Interviewer: The target is a HEAT repeat domain-containing protein from Hyphomicrobiales, possibly a single domain of it. The site is mostly helical, with some adjoining loops, and the binder is a 63-residue minibinder.

The target sequence: MYIEKDALVGRCEPVSARVVRAAHLARQCVDQHQPDQVRAQAEAALTLLLDDPSPKVRMAMADVLSTSVHSPLHIVTALVADQPEVAGYILARSTLLNDADLIDRVAYGAPTMQVLIAARPHVSFAVSAAIAELGSNDAVD

The starting binder: MSEVKKKLEKLSERFLEKFGHKNPHFEAYIEEKIEKARKSGKSDDDIEKEMLQLFDFLEKLLA

Here is the predicted structure of the unmutated complex.
Amino acid sequence: MYIEKDALVGRCEPVSARVVRAAHLARQCVDQHQPDQVRAQAEAALTLLLDDPSPKVRMAMADVLSTSVHSPLHIVTALVADQPEVAGYILARSTLLNDADLIDRVAYGAPTMQVLIAARPHVSFAVSAAIAELGSNDAVD
Amino acid sequence: MSEVKKKLEKLSERFLEKFGHKNPHFEAYIEEKIEKARKSGKSDDDIEKEMLQLFDFLEKLLA
Repeated sequence: MYIEKDALVGRCEPVSARVVRAAHLARQCVDQHQPDQVRAQAEAALTLLLDDPSPKVRMAMADVLSTSVHSPLHIVTALVADQPEVAGYILARSTLLNDADLIDRVAYGAPTMQVLIAARPHVSFAVSAAIAELGSNDAVD
Repeated sequence: MSEVKKKLEKLSERFLEKFGHKNPHFEAYIEEKIEKARKSGKSDDDIEKEMLQLFDFLEKLLA
């Protein structure tokens, strides 16, 4: 009977608190000084938060994870497939994406994906060629 | 492994109540984690123990 009038239905932590927690979990997940169990728990929690309805929460974890080589690949892969505000951190910064991943995003994604990939500090010749080729598709004929 | 499935369903229901939609990334992750553990030679009893510890942590997180 607890559930019908429970103030808990539809109550979740404020977005600002969930943002802080997501960033903290992301830092724990990639911190090599943390025990393995702490990192595994953080990874599982971040995987759950991939489905958080707030893009600000997903952006917070993407921001932290985008700069670490220790970020779990399945989380990075999901974040790069997320909406532009979230994916932008990964597309602009992550070294875990190889050329094939970036080329797929250029070929598959909206124009905003191409701009984000072109903004990376270092873009390989293969990725640059893909951007140039796909940016002029309407001139093929 | 029925107890793990039960706990996963409860966690998914709590997520849905708090956030208003499902958690398909997490459900897929748990299924893959179990499959990888079986391929590595872990017994179902060991996998169950590890998953229940993880779900207890996550339930506290969502509380």

How do they fit together?

Designer: All structures and outcomes here are computed, and none has been checked by experiment. The binder's F15, F26, Y29, L54, L58, L61 and L62 cover a largely nonpolar helical face formed by target A44, A45, T47 and L48. Binder H21, N23, P24 and H25 gather around target D51, while binder F19 reaches target C12, R18 and P53. This design is our baseline until a variant improves on it.

Interviewer: What happens with F15->L/L58->K?

Designer: That variant is predicted to bind more weakly. In helix 1, binder F15 rests on target L48 and D51, whereas leucine only grazes L48. In helix 3, lysine at 58 leaves target A44 and A45 for L48, and the binder shifts. Losing the ring or placing a charge on a nonpolar patch could each be responsible.

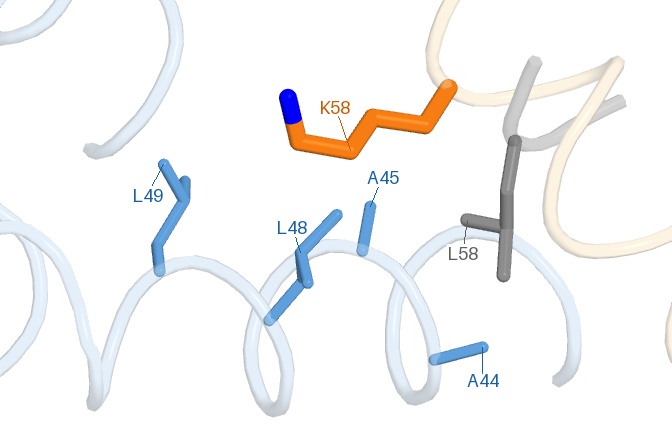
L58->K near target A44, A45, L48 and L49, with the old side chain gray, the new one orange and target residues blue. These views use one predicted model apiece and draw its polar contacts as dashes; the discussion ignores those that don't recur across predictions.

Interviewer: And L62->F?

Designer: The modelled interaction is essentially unchanged, so the baseline stays. Near the end of helix 3, leucine touches target L48, and phenylalanine adds R21, A45 and L49. However, binder F15 and N23 lose contact with target D51, and binder F19 with target P53. The gains and losses may cancel.

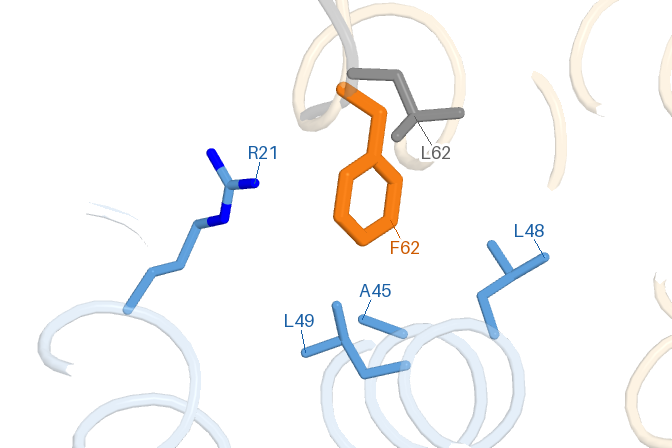
L62->F beside target R21, A45, L48 and L49.

Interviewer: What does H25->R do?

Designer: It is predicted to bind more tightly. The histidine, early in helix 2, lies against target L50 and hydrogen-bonds to D51. Arginine keeps the L50 contact and forms a salt bridge with D51. Histidine is mostly uncharged at neutral pH, so a dependable positive charge probably suits that aspartate better. Binder K18 also gains contact with target C12, though binder H21 and P24 lose some packing. This becomes the baseline.

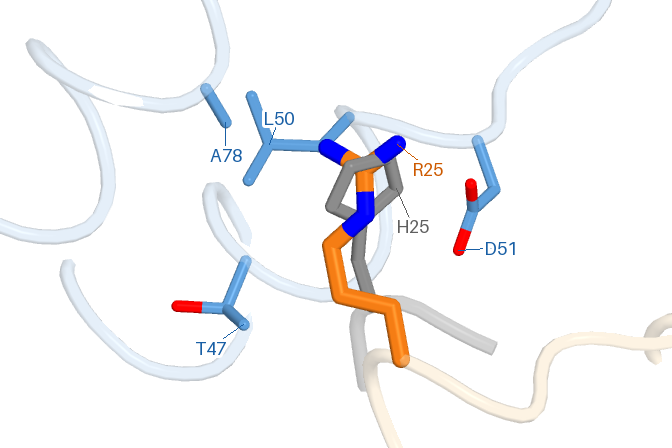
H25->R with target T47, L50, D51 and A78.

Interviewer: With arginine in place, how does L61->I/L62->F fare?

Designer: The modelled interaction gets weaker. Isoleucine at 61 retains leucine's packing and backbone hydrogen bond with target R21 but loses A45. Phenylalanine at 62 extends beyond target L48 to V9, A45 and L49. Meanwhile, binder K18 loses a hydrogen bond to the backbone of target R11, and binder F19 leaves target R18 and D52. The new contacts may come at the expense of helix 1.

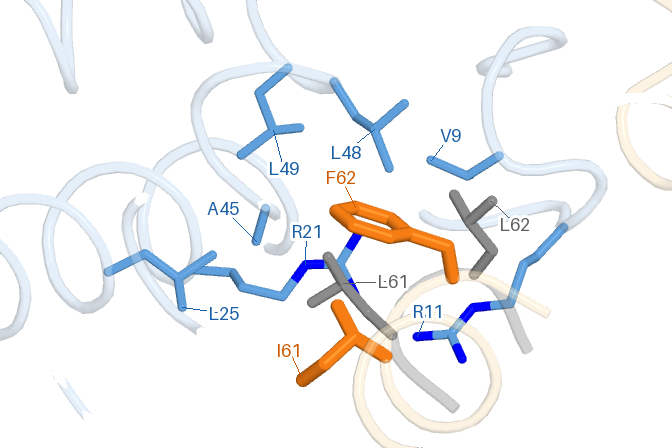
L61->I/L62->F among target V9, R21, A45, L48 and L49.

Interviewer: What about F26->L/L61->I?

Designer: Weaker binding is predicted. Binder F26, in helix 2, spans target T47 and L48, but leucine reaches only L48. Isoleucine at 61 keeps target R21 and A45 and adds L48. That makes the missing ring a plausible cause, although this pair cannot separate the replacements.

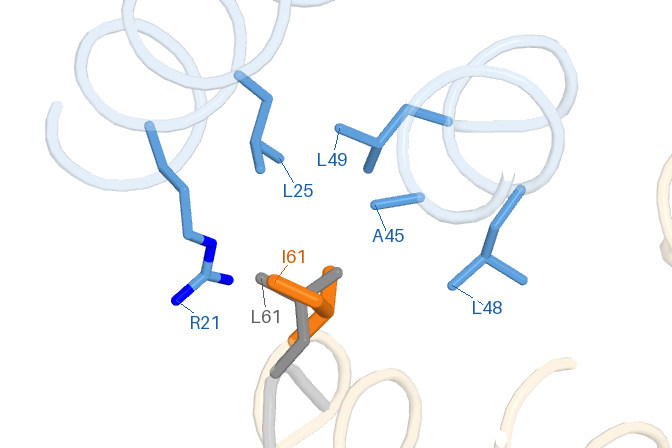
L61->I near target R21, L25, A45, L48 and L49.

Interviewer: And L54->V/L62->K?

Designer: This one is predicted to bind much more weakly. Binder L54, in helix 3, touches target Q41 and A44, and the shorter valine loses A44. Lysine at 62 gives up target L48, its backbone instead hydrogen-bonding to that of target G10. The binder shifts, and a new salt bridge from its K33 to target E43 apparently cannot make up for the lost nonpolar contacts.

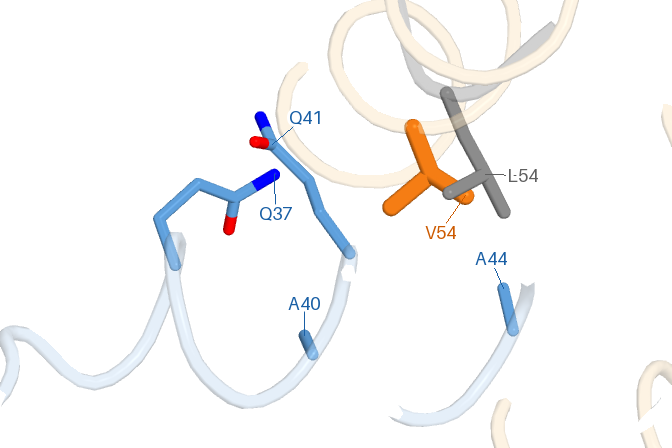
L54->V with target Q37, A40, Q41 and A44.

Interviewer: How does F15->Y/F19->Y compare?

Designer: The modelled interaction weakens. Each helix 1 ring gains a hydroxyl. Tyrosine at 15 stays on target L48 and hydrogen-bonds to the backbone of D51, while tyrosine at 19 keeps target D52 and P53 but loses C12 and R18. Binder K18 also leaves target R11 and sits near target R21, a like charge. The added polarity may unsettle this edge of the interface.

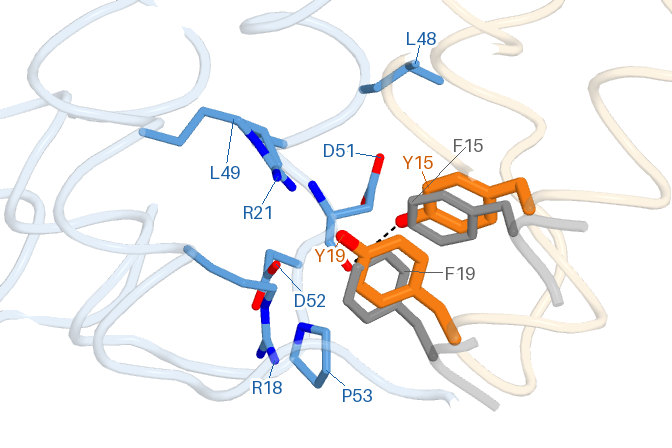
F15->Y/F19->Y near target R18, R21, L48, D51, D52 and P53.

Interviewer: What comes of E17->A/F19->M?

Designer: It is predicted to bind more weakly. Position 17 has no lasting target contact with either side chain. Binder F19 sits among target C12, R18, D52 and P53, whereas methionine only brushes D6, A7 and L8 as the binder moves. A flat ring may fill that spot better than a flexible chain, though the alanine could matter too.

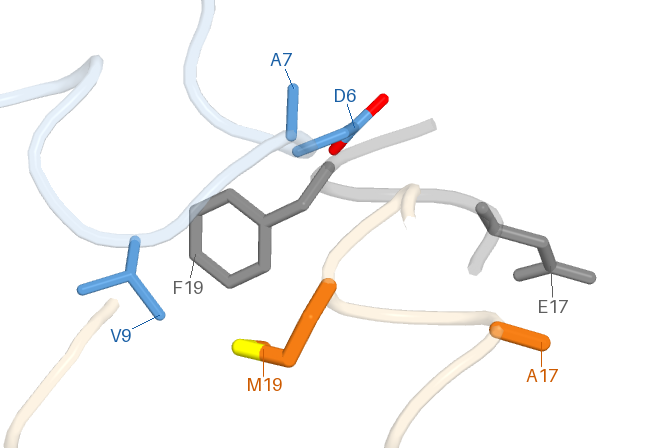
E17->A/F19->M near target D6, A7 and V9, with the old binder overlaid on the new pose.

Interviewer: And S12->A alone?

Designer: The modelled interaction gets much weaker. Neither serine nor alanine at this helix 1 position touches the target consistently, yet the binder repositions, with its F15 losing target D51 and its K18 losing target R11. The contacts don't explain why so small a replacement does this.

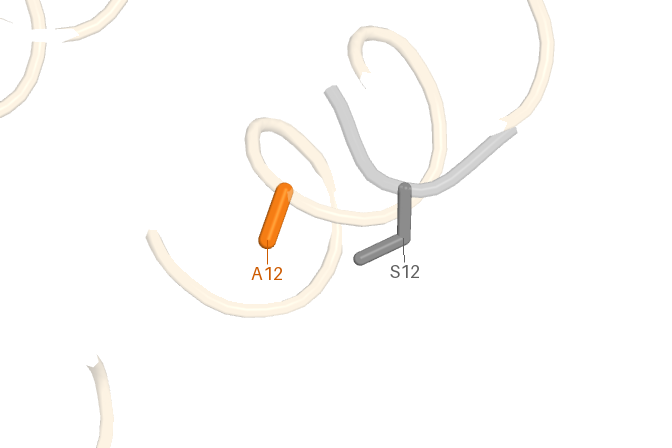
S12->A with the old binder overlaid on the new pose and no target residue close enough to draw.

Interviewer: What about D46->E/L61->I?

Designer: The modelled interaction gets stronger. Position 46, in helix 3, has no persistent target contact before or after. Isoleucine at 61 keeps the packing and backbone hydrogen bond with target R21 and trades A45 for L25. Its branched shape may suit that leucine, but the other variants containing it are predicted to bind more weakly, and neither replacement is isolated here. Both join R25 in the baseline.

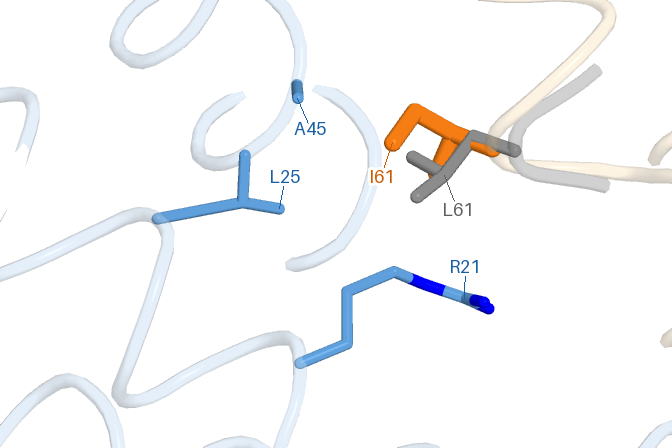
L61->I beside target R21, L25 and A45.

Interviewer: From there, what does Y29->F/L62->F do?

Designer: That pair is predicted to bind more weakly. Binder Y29, in helix 2, lies on target A44, T47 and H74 and hydrogen-bonds to E43. Phenylalanine preserves the packing but lacks the hydroxyl for that bond. The ring at 62 adds target A45 and L49, while binder K18 loses target C12 and binder F19 loses target R18. Either replacement could contribute.

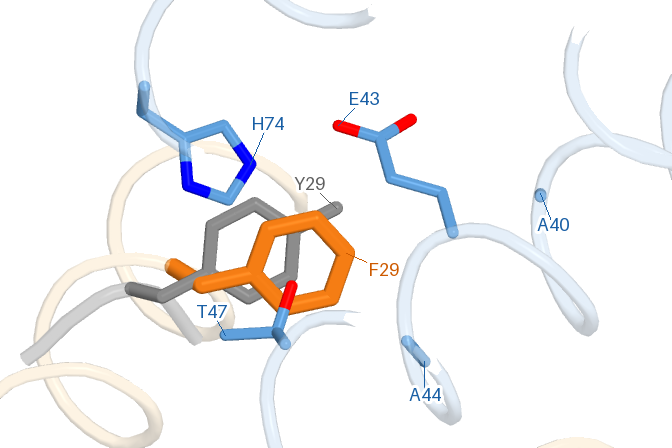
Y29->F with target A40, E43, A44, T47 and H74.

Interviewer: How about L54->M?

Designer: Predicted binding is weaker. Methionine keeps target A44 but loses Q41, although binder F57 picks up target L25. The earlier valine keeps Q41 and loses A44, so leucine may have the shape needed to bridge both.

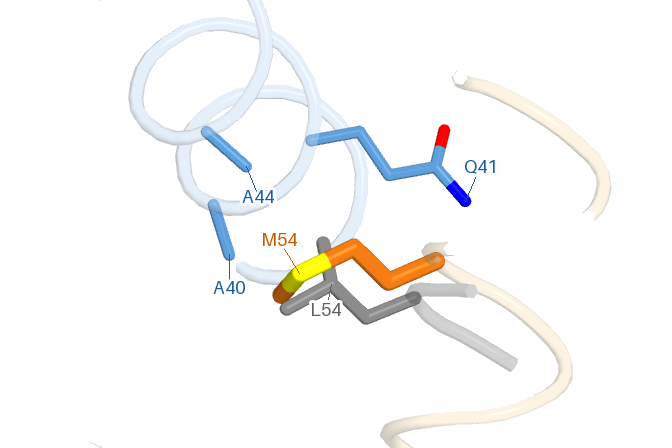
L54->M near target A40, Q41 and A44.

Interviewer: And L62->F by itself on this baseline?

Designer: Here it is predicted to bind much more weakly. The ring keeps target L48 and adds L49, so the contacts offer no clear explanation. The same replacement is neutral in the starting design, which suggests its effect depends on the rest of the binder.

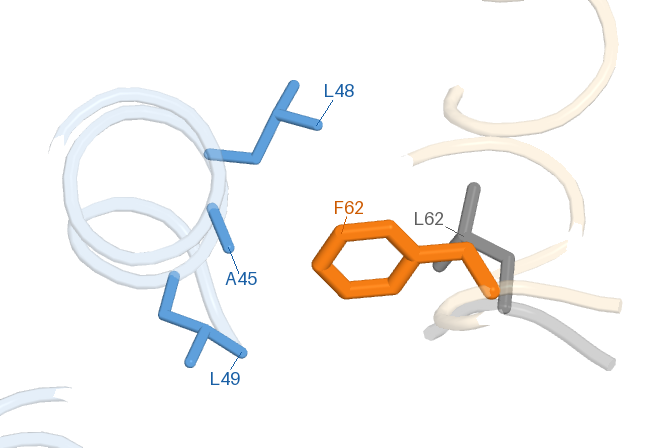
L62->F beside target A45, L48 and L49.

Interviewer: What happens with K22->N?

Designer: The modelled interaction weakens sharply. This position, in the loop between helices 1 and 2, makes no regular target contact as lysine or asparagine. Still, the binder shifts, and its F15, K18 and F19 lose target D51, C12 and R18, respectively. An indirect effect on the loop's shape is possible, but the cause is unclear.

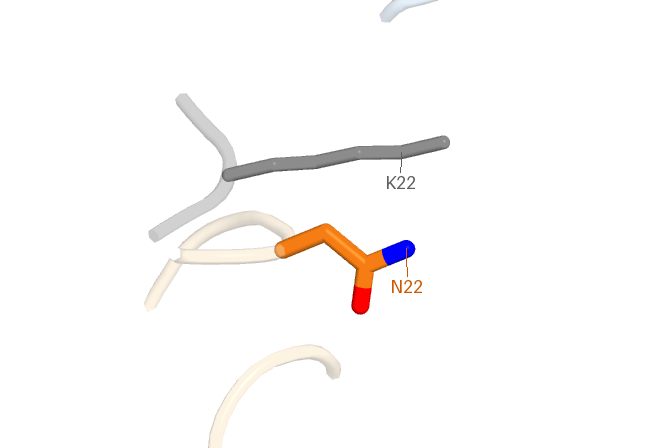
K22->N, with no target residue near enough to show.

Interviewer: And D45->E/L62->F?

Designer: Much weaker binding is predicted. Binder position 45, in helix 3, has no stable target contact either way. Phenylalanine at 62 adds target A45 and L49 to L48, while binder F19 loses target D52 and binder N23 loses its hydrogen bond to the backbone of target L48. The outcome resembles L62->F alone, so the glutamate need not be the cause.

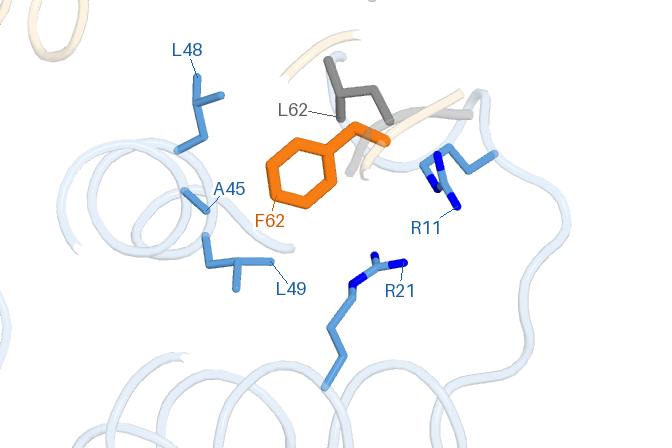
L62->F among target R11, R21, A45, L48 and L49.

Interviewer: What does Y29->F do on its own?

Designer: The modelled interaction gets weaker. The ring still meets target A44, T47 and H74 and lies against E43, but the hydrogen bond to E43 is gone. Binder K18, F19 and N23 lose contacts as well. This suggests that the hydroxyl is useful, giving the target's carboxylate a polar partner.

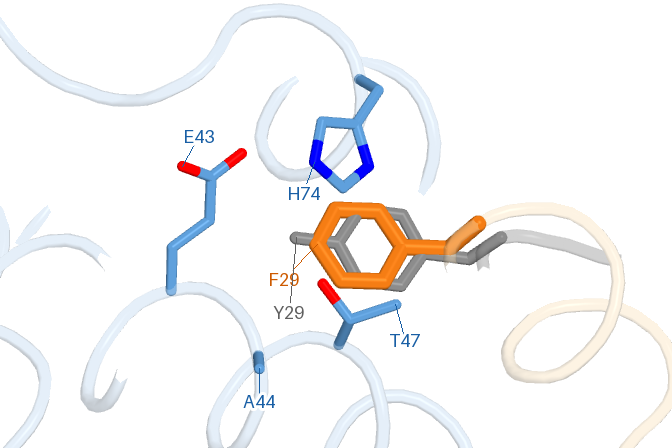
Y29->F beside target E43, A44, T47 and H74.

Interviewer: And F26->L on its own?

Designer: It is predicted to bind far more weakly. Phenylalanine covers target T47 and L48, but with leucine the binder cannot be placed reliably, so there are no new contacts to describe. Together with the earlier leucine variant, this suggests the broad ring helps seat helix 2.

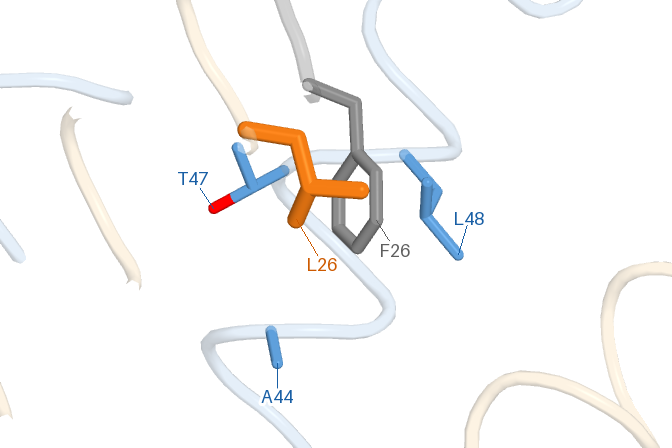
F26->L near target A44, T47 and L48.

Interviewer: Which design comes out best overall?

Designer: The one carrying H25->R/D46->E/L61->I. It is predicted to bind much more tightly than the starting design, and its interface is modelled with confidence.

Its sequence: MSEVKKKLEKLSERFLEKFGHKNPRFEAYIEEKIEKARKSGKSDDEIEKEMLQLFDFLEKILA

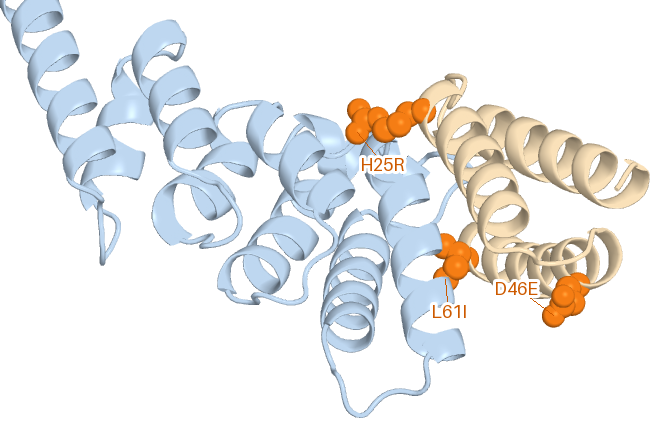
The whole final complex, with the target pale blue, the binder pale orange and the side chains that differ from the start as orange spheres.

Interviewer: So what does this target want from a binder?

Designer: The predictions favor nonpolar cover over target A44, A45, T47 and L48, with polar partners for the acids on either side. On binder helix 2, that means arginine at 25 for target D51, phenylalanine at 26 for target T47 and L48, and tyrosine at 29 for target E43. On helix 3, they favor leucines at 54, 58 and 62, plus isoleucine at 61 against target R21 and L25 when paired with glutamate at binder position 46. On helix 1, they favor phenylalanines at 15 and 19, though the evidence for those positions and for 58 comes only from paired replacements.

They disfavor variants that put lysine on the nonpolar face, shrink the ring at 26, remove the hydroxyl at 29 or reshape 54. Phenylalanine at 62 touches more of the target without ever improving predicted binding. The predictions also favor keeping binder S12 and K22, since even residues with no lasting target contact can affect how the binder sits.